Client: My target is a bacterial pentapeptide MXKDX repeat protein: MKFSLAFAALTLLAAPTLAEDMKMDATTMTCADLMKMDMTGMMDAGMAMKGAMKDDAKTTAMTDEEVTKAAEEACKMHPEGTVMDAMKM
My starting design is a 70-residue minibinder: SSYKEEVREFYEKNLPKLRRLGRKAGKPDEVREFEREFEERIKNAEDDEDSVLSLMFLFQRIKRKLRALA

In silico complex, binder last:
Amino acid sequence: MKFSLAFAALTLLAAPTLAEDMKMDATTMTCADLMKMDMTGMMDAGMAMKGAMKDDAKTTAMTDEEVTKAAEEACKMHPEGTVMDAMKM
Amino acid sequence: SSYKEEVREFYEKNLPKLRRLGRKAGKPDEVREFEREFEERIKNAEDDEDSVLSLMFLFQRIKRKLRALA
Repeated sequence: MKFSLAFAALTLLAAPTLAEDMKMDATTMTCADLMKMDMTGMMDAGMAMKGAMKDDAKTTAMTDEEVTKAAEEACKMHPEGTVMDAMKM
Repeated sequence: SSYKEEVREFYEKNLPKLRRLGRKAGKPDEVREFEREFEERIKNAEDDEDSVLSLMFLFQRIKRKLRALA
């Protein structure tokens, strides 16, 4: 009679999928969002930014790492909007 | 060391996936050599954001290479 209670179902591994459903959209990502990311999130954000900016000659010439650092620095200078807008300044 | 702890956790979490990808790509020896080199780099790295970010992108680079071969 170990798991007749509904609470075993509450621990059912239904970890919220919101984090997995949160897709990183480089065109709408805000600097506020970027600044609160851990290192894994920042790496993923930089890769997403480079992919979204493939038509920008400056960004195309940069490595993923260079784009990531540039995004962080741009957001420090222009924290009030999107990462993409900050990087274009 | 908060930054170095973060890359070590990332590495430990993602290494099994890299090993599977290496076997699928026919490159298990390349992954074993990478493990040895990466672990030494973590040990010797500065505990700062830039050094850790560089390590994480180093890991991503071999993953991308192996995906292209698999």
Where do they meet?

Consultant: Binder helices 1 and 3 cover a mostly helical site, where target methionines M39, M42, M43 and M47 lie beside T40, T68 and the charged D38, D64, E65, K69 and E72. Every structure and binding outcome here comes from computation, not experiment.

Client: What do E6Q and M56L do?

Consultant: Binder E6 touches target M39 and hydrogen-bonds to its backbone, near D38; binder M56 rests against target M39, T40 and M43. The modelled interaction gets much stronger, making this mutant the baseline. Both replacements keep those contacts, while binder F10 gains target T40 and binder L53 gains target M43. Removing repulsion with D38 may help, as may leucine's lower flexibility.

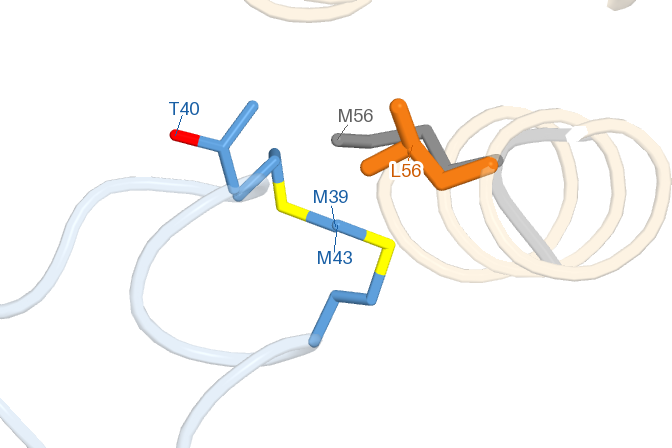
M56L beside target M39, T40 and M43, with the old side chain gray, the new one orange and target residues blue. Throughout, dashed lines are the polar contacts of just the one model drawn; the text goes by what most predictions agree on, which may be fewer bonds.

Client: And F10K with L56M?

Consultant: Both original residues contact target T40 and M43, and L56 also meets M39. The pair is expected to reduce affinity sharply, and no reliable placement emerges. Methionine worked at 56 initially, so lysine's charge in a nonpolar patch is the likelier cause.

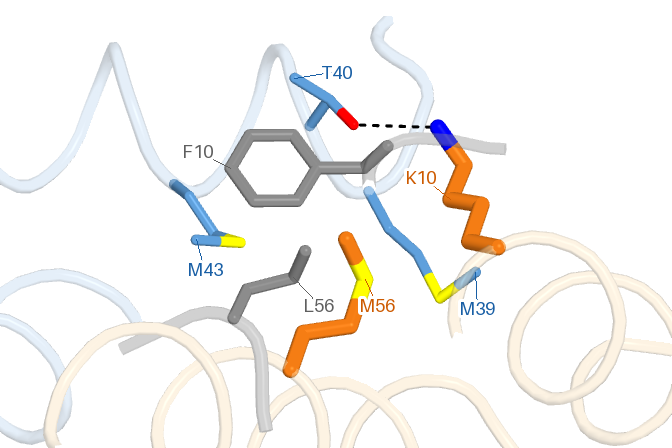
L56M and F10K near target M39, T40 and M43.

Client: What about E49M and R64Q?

Consultant: E49 touches target M39 and M42 near E72; R64 forms a salt bridge with target D64. The modelled interaction becomes far weaker, with no dependable pose. Losing the bridge may outweigh any relief of repulsion with E72.

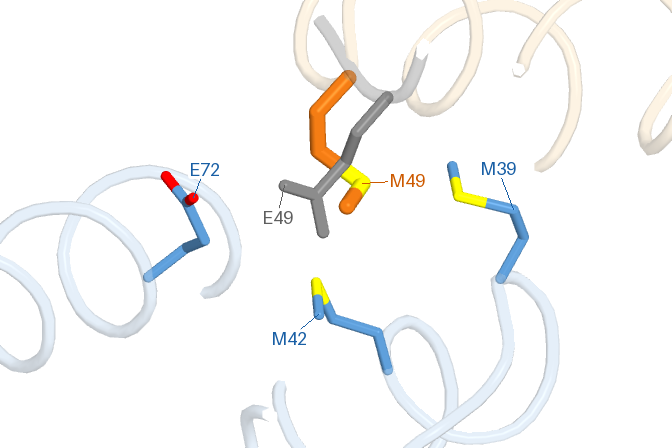
E49M beside target M39, M42 and E72.

Client: How do D50I and L53W fare?

Consultant: D50 grazes target E65 and K69, while L53 sits against target M39, M43, T68 and K69. Expected affinity drops steeply, and the binder's position becomes uncertain. Tryptophan may be too bulky here.

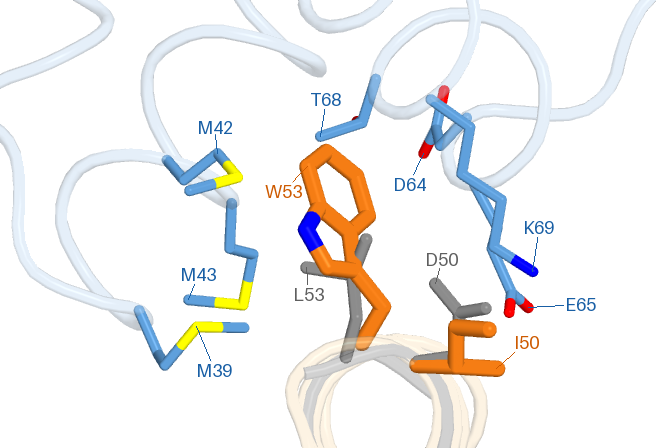
L53W and D50I overlaid on the earlier pose, near target M39, M43, T68 and K69.

Client: Suppose we combine V52G and L53F?

Consultant: V52 leans on target M39, which L53 contacts along with M43, T68 and K69. These changes are expected to enhance affinity, and both join the baseline. F53 covers target M39, M42, T68 and K69, while G52 hardly reaches M39. Binder D50 gains a salt bridge to target K69, although binder E49 leaves the methionines and S54 loses its hydrogen bond to target E65. Glycine may make room for the ring, but neither change is tested alone.

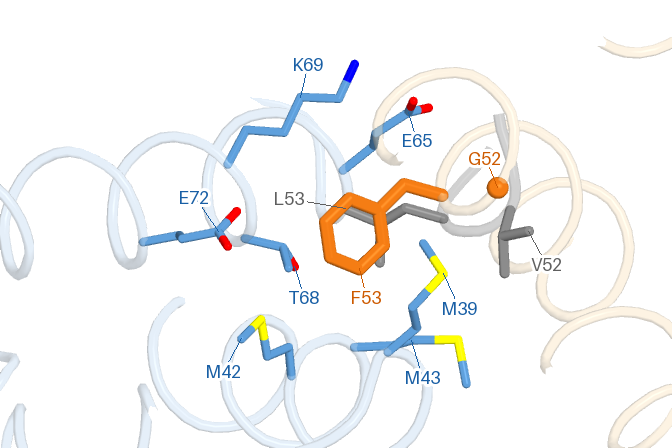
L53F and V52G among target M39, M42, T68 and K69.

Client: What happens with E49L and S54K?

Consultant: E49 now lies near target E72, and S54 skims target E65. The modelled interaction weakens. L49 reaches target M39, but K54 only brushes target E65 and K69, and binder F53 loses K69. The added nonpolar contact apparently fails to offset the disturbed packing.

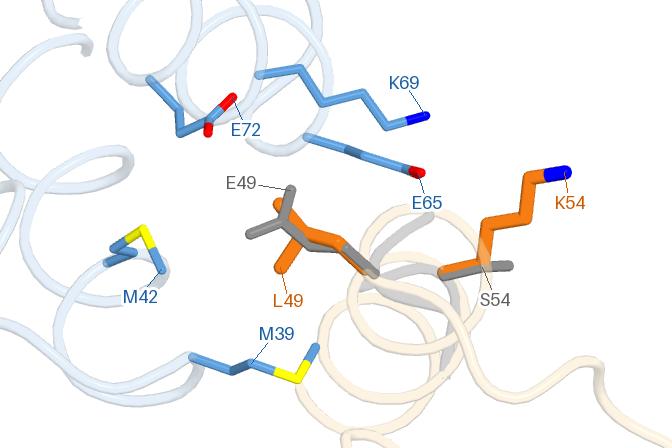
E49L and S54K near target M39, E65, K69 and E72.

Client: And D50A with Q60F?

Consultant: D50 pairs with target K69, and Q60 rests on target M43. A large reduction in affinity is expected, without a trustworthy pose. Alanine cannot keep the salt bridge, and phenylalanine might crowd its neighbours.

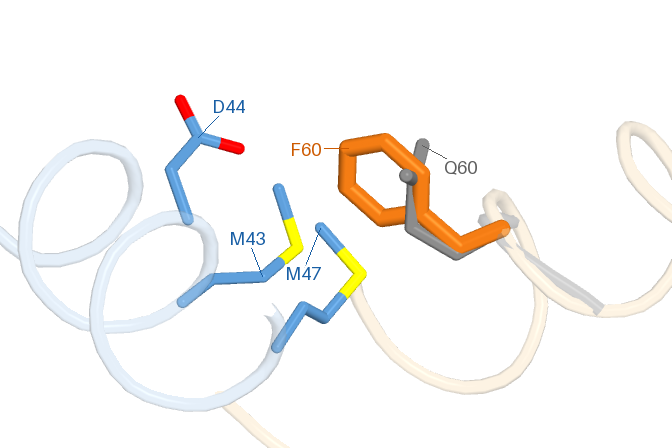
Q60F overlaid on the earlier pose, beside target M43, D44 and M47.

Client: What of F10M and E49K?

Consultant: F10 covers target T40 and M43; E49 faces the like charge of target E72. This mutant is expected to reduce affinity. K49 bridges to E72 but approaches target K76. M10 merely grazes target T40, while binder L56 and Q60 lose target T40 and M43, respectively. Lost packing probably costs more than the bridge returns.

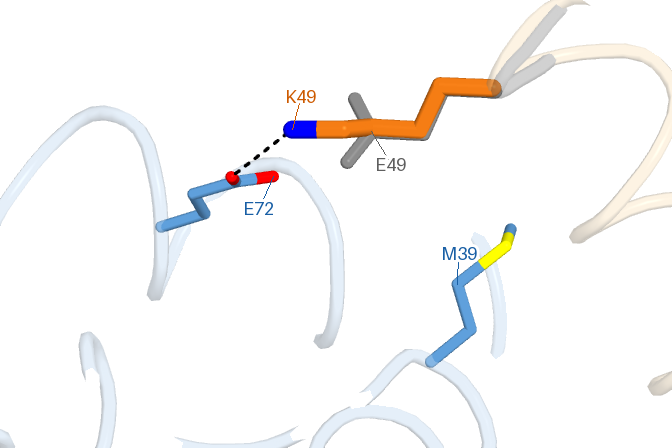
E49K near target M39 and E72, with the old binder overlaid on the new pose.

Client: How about F10I plus L56F?

Consultant: F10 and L56 share target T40 and M43, with L56 also on M39. The modelled interaction is much weaker, and the arrangement is unresolved. Both replacements are hydrophobic, suggesting that shape matters too.

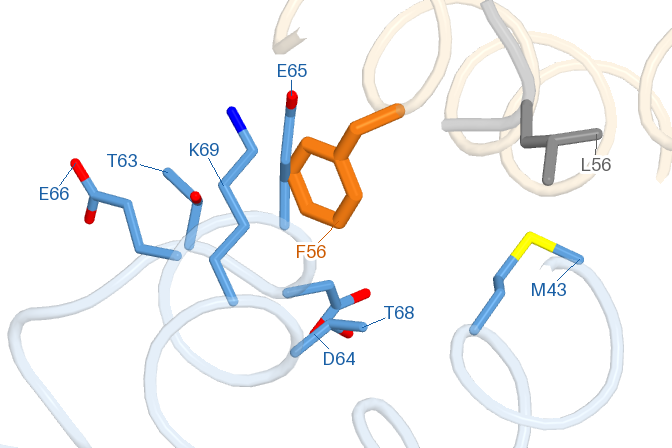
L56F overlaid on the earlier pose, with target M43, D64, E65 and T68.

Client: And G52V with F53W?

Consultant: G52 scarcely meets target M39; F53 lies across target M39, M42, T68 and K69. Predicted affinity falls greatly, leaving no credible pose. Restoring valine while enlarging the ring could overfill this space.

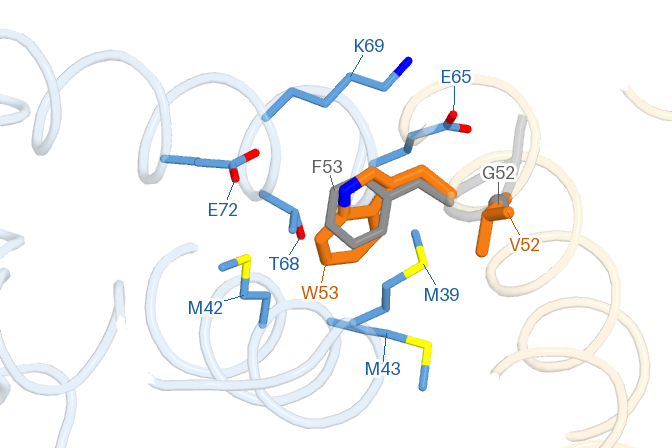
F53W and G52V overlaid on the earlier pose, near target M39, M42, T68 and K69.

Client: What do G52T and Q60I do?

Consultant: G52 sits at the edge of target M39, and Q60 contacts target M43. The modelled interaction gets far weaker, and the binder shifts. I60 touches target T40, M43, D44 and M47, and binder R64 reaches target D44. However, T52 makes no stable contact, and binder Y3 and Q6 release target M39, plausibly giving up an anchor.

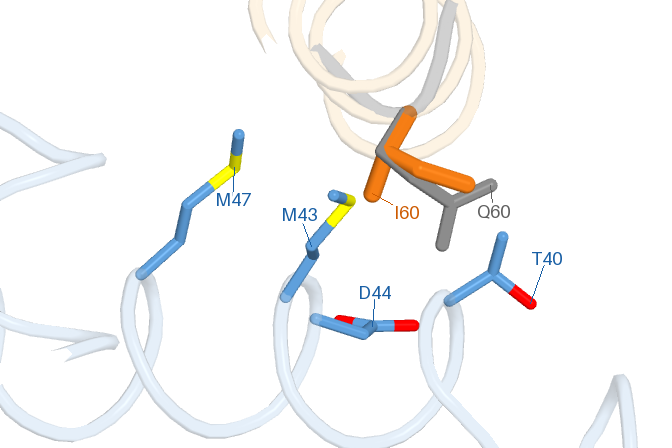
Q60I with target T40, M43, D44 and M47, the old binder overlaid on the new pose.

Client: What about F10Y and E49Y?

Consultant: F10 presses on target T40 and M43, while E49 neighbours target E72. Together the changes are expected to reduce affinity greatly, and placement is doubtful. A hydroxyl at 10 may suit the methionine surface poorly, though either tyrosine could be responsible.

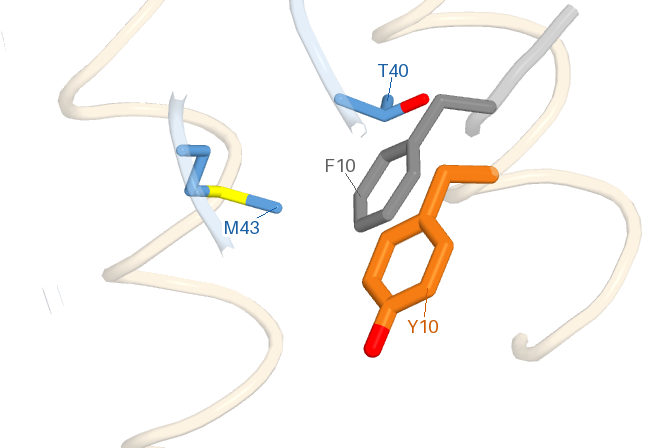
F10Y overlaid on the earlier pose, beside target T40 and M43.

Client: And F53Q with F57L?

Consultant: F53 contacts target M39, M42, T68 and K69; F57 spans target M43, M47, D64, E65 and T68. The modelled interaction weakens severely, with no convincing complex. Removing both rings probably strips away central packing.

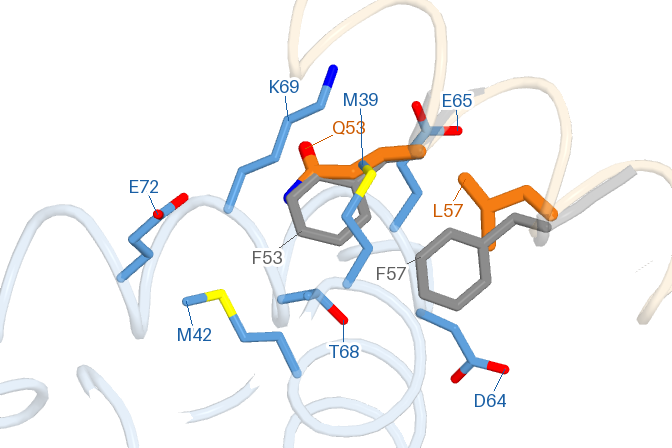
F57L and F53Q overlaid on the earlier pose, near target M39, M42, E65 and T68.

Client: How does E49Y fare alongside F53N?

Consultant: E49 is near target E72, and F53 covers target M39, M42, T68 and K69. Expected affinity is far lower, and the pose is unreliable. Small, polar asparagine is unlikely to replace the ring's broad contact.

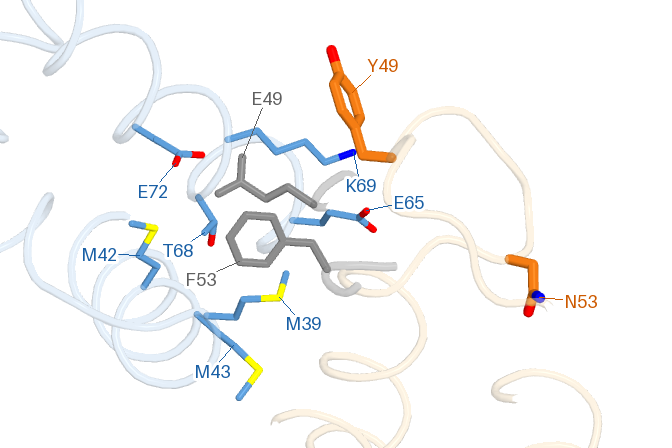
F53N and E49Y overlaid on the earlier pose, near target M39, M42, K69 and E72.

Client: Suppose the changes are G52P and F57W?

Consultant: G52 lightly touches target M39; F57 lies on target M43, M47, D64, E65 and T68. A much weaker modelled interaction results, with no clear docking position. Proline may distort helix 3, and tryptophan may not fit.

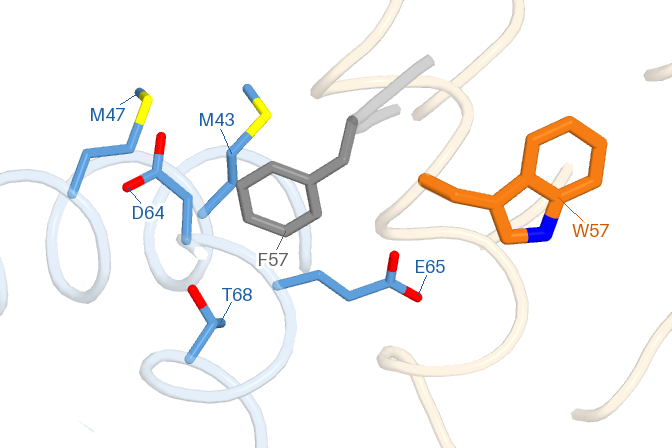
F57W overlaid on the earlier pose, among target M43, M47, D64, E65 and T68.

Client: And Y3P with F53W?

Consultant: Y3 and F53 share target M39, with F53 also on M42, T68 and K69. This pair is expected to reduce affinity substantially. Yet both replacements retain those partners, and W53 adds target E72, so the contacts do not explain the loss.

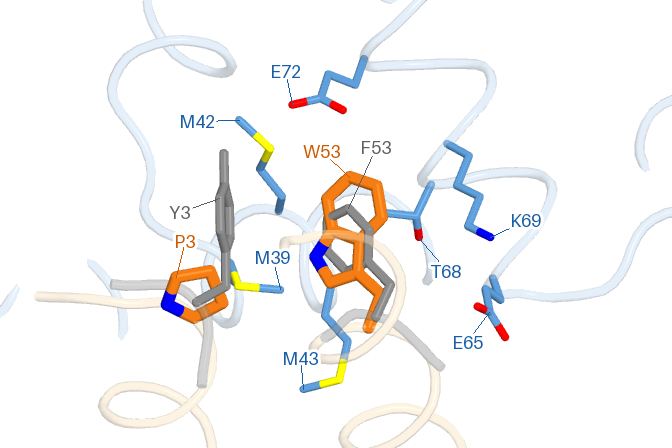
F53W and Y3P near target M39, M42, T68, K69 and E72.

Client: What happens with E49I and S54R?

Consultant: E49 lies close to target E72, and S54 just reaches target E65. The modelled interaction gets weaker. I49 rests on E72, but R54 hardly engages E65. Binder D50 still touches target K69 but loses their salt bridge, which may explain the decline.

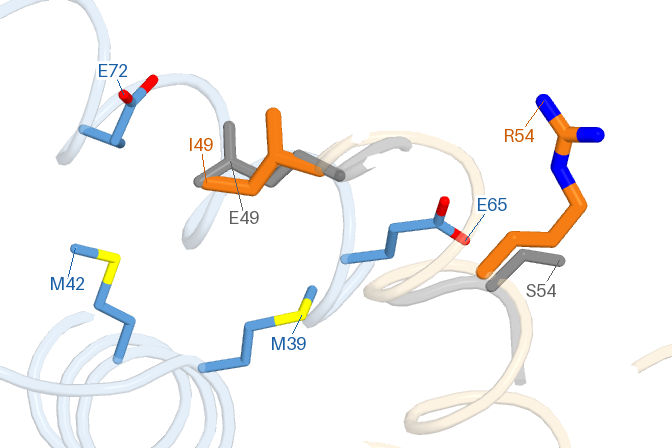
E49I and S54R near target M39, M42, E65 and E72.

Client: And E49I with D50Q?

Consultant: E49 neighbours target E72, while D50 bridges to target K69. Predicted affinity is greatly reduced. I49 only skims target M39, M42 and E72, and Q50 touches K69 without pairing charges. Binder S54 regains its hydrogen bond to target E65, apparently too little to replace the bridge.

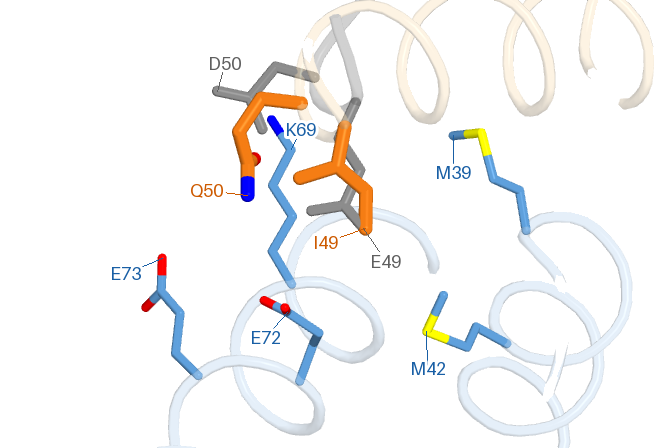
D50Q and E49I beside target M39, M42, K69 and E72.

Client: Which design comes out best overall?

Consultant: The baseline carrying E6Q, V52G, L53F and M56L, whose modelled interaction is far stronger than the starting design's: SSYKEQVREFYEKNLPKLRRLGRKAGKPDEVREFEREFEERIKNAEDDEDSGFSLLFLFQRIKRKLRALA

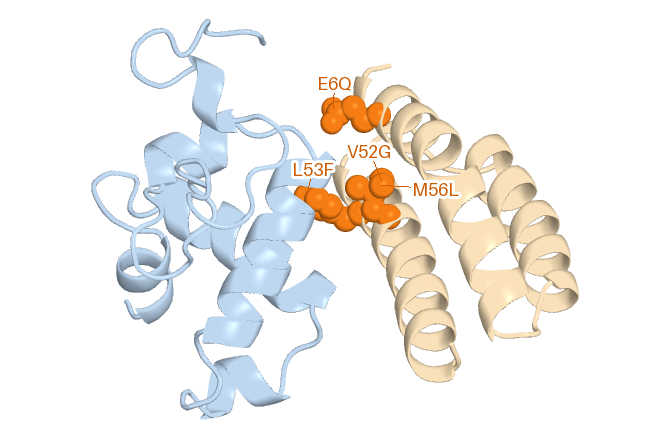
The final complex, with the target pale blue, the binder pale orange and side chains differing from the start as orange spheres.

Client: So what does this target want from a binder?

Consultant: The predictions favor closely fitted hydrophobic side chains over the target's methionines: phenylalanine at binder positions 10, 53 and 57, leucine at 56, and tiny glycine at 52 beside F53. Around that core, they favor Y3 on target M39, neutral Q6 hydrogen-bonding to that residue's backbone, and Q60 on target M43. Acidic D50 and basic R64 supply salt bridges to target K69 and D64.

They disfavor tryptophan or polar residues in the core, prolines in the contacting helices, and giving up either bridge. No mutant replacing binder E49 improves predicted affinity, despite its like-charged neighbour. Because the changes come in pairs, each single-position preference remains an inference.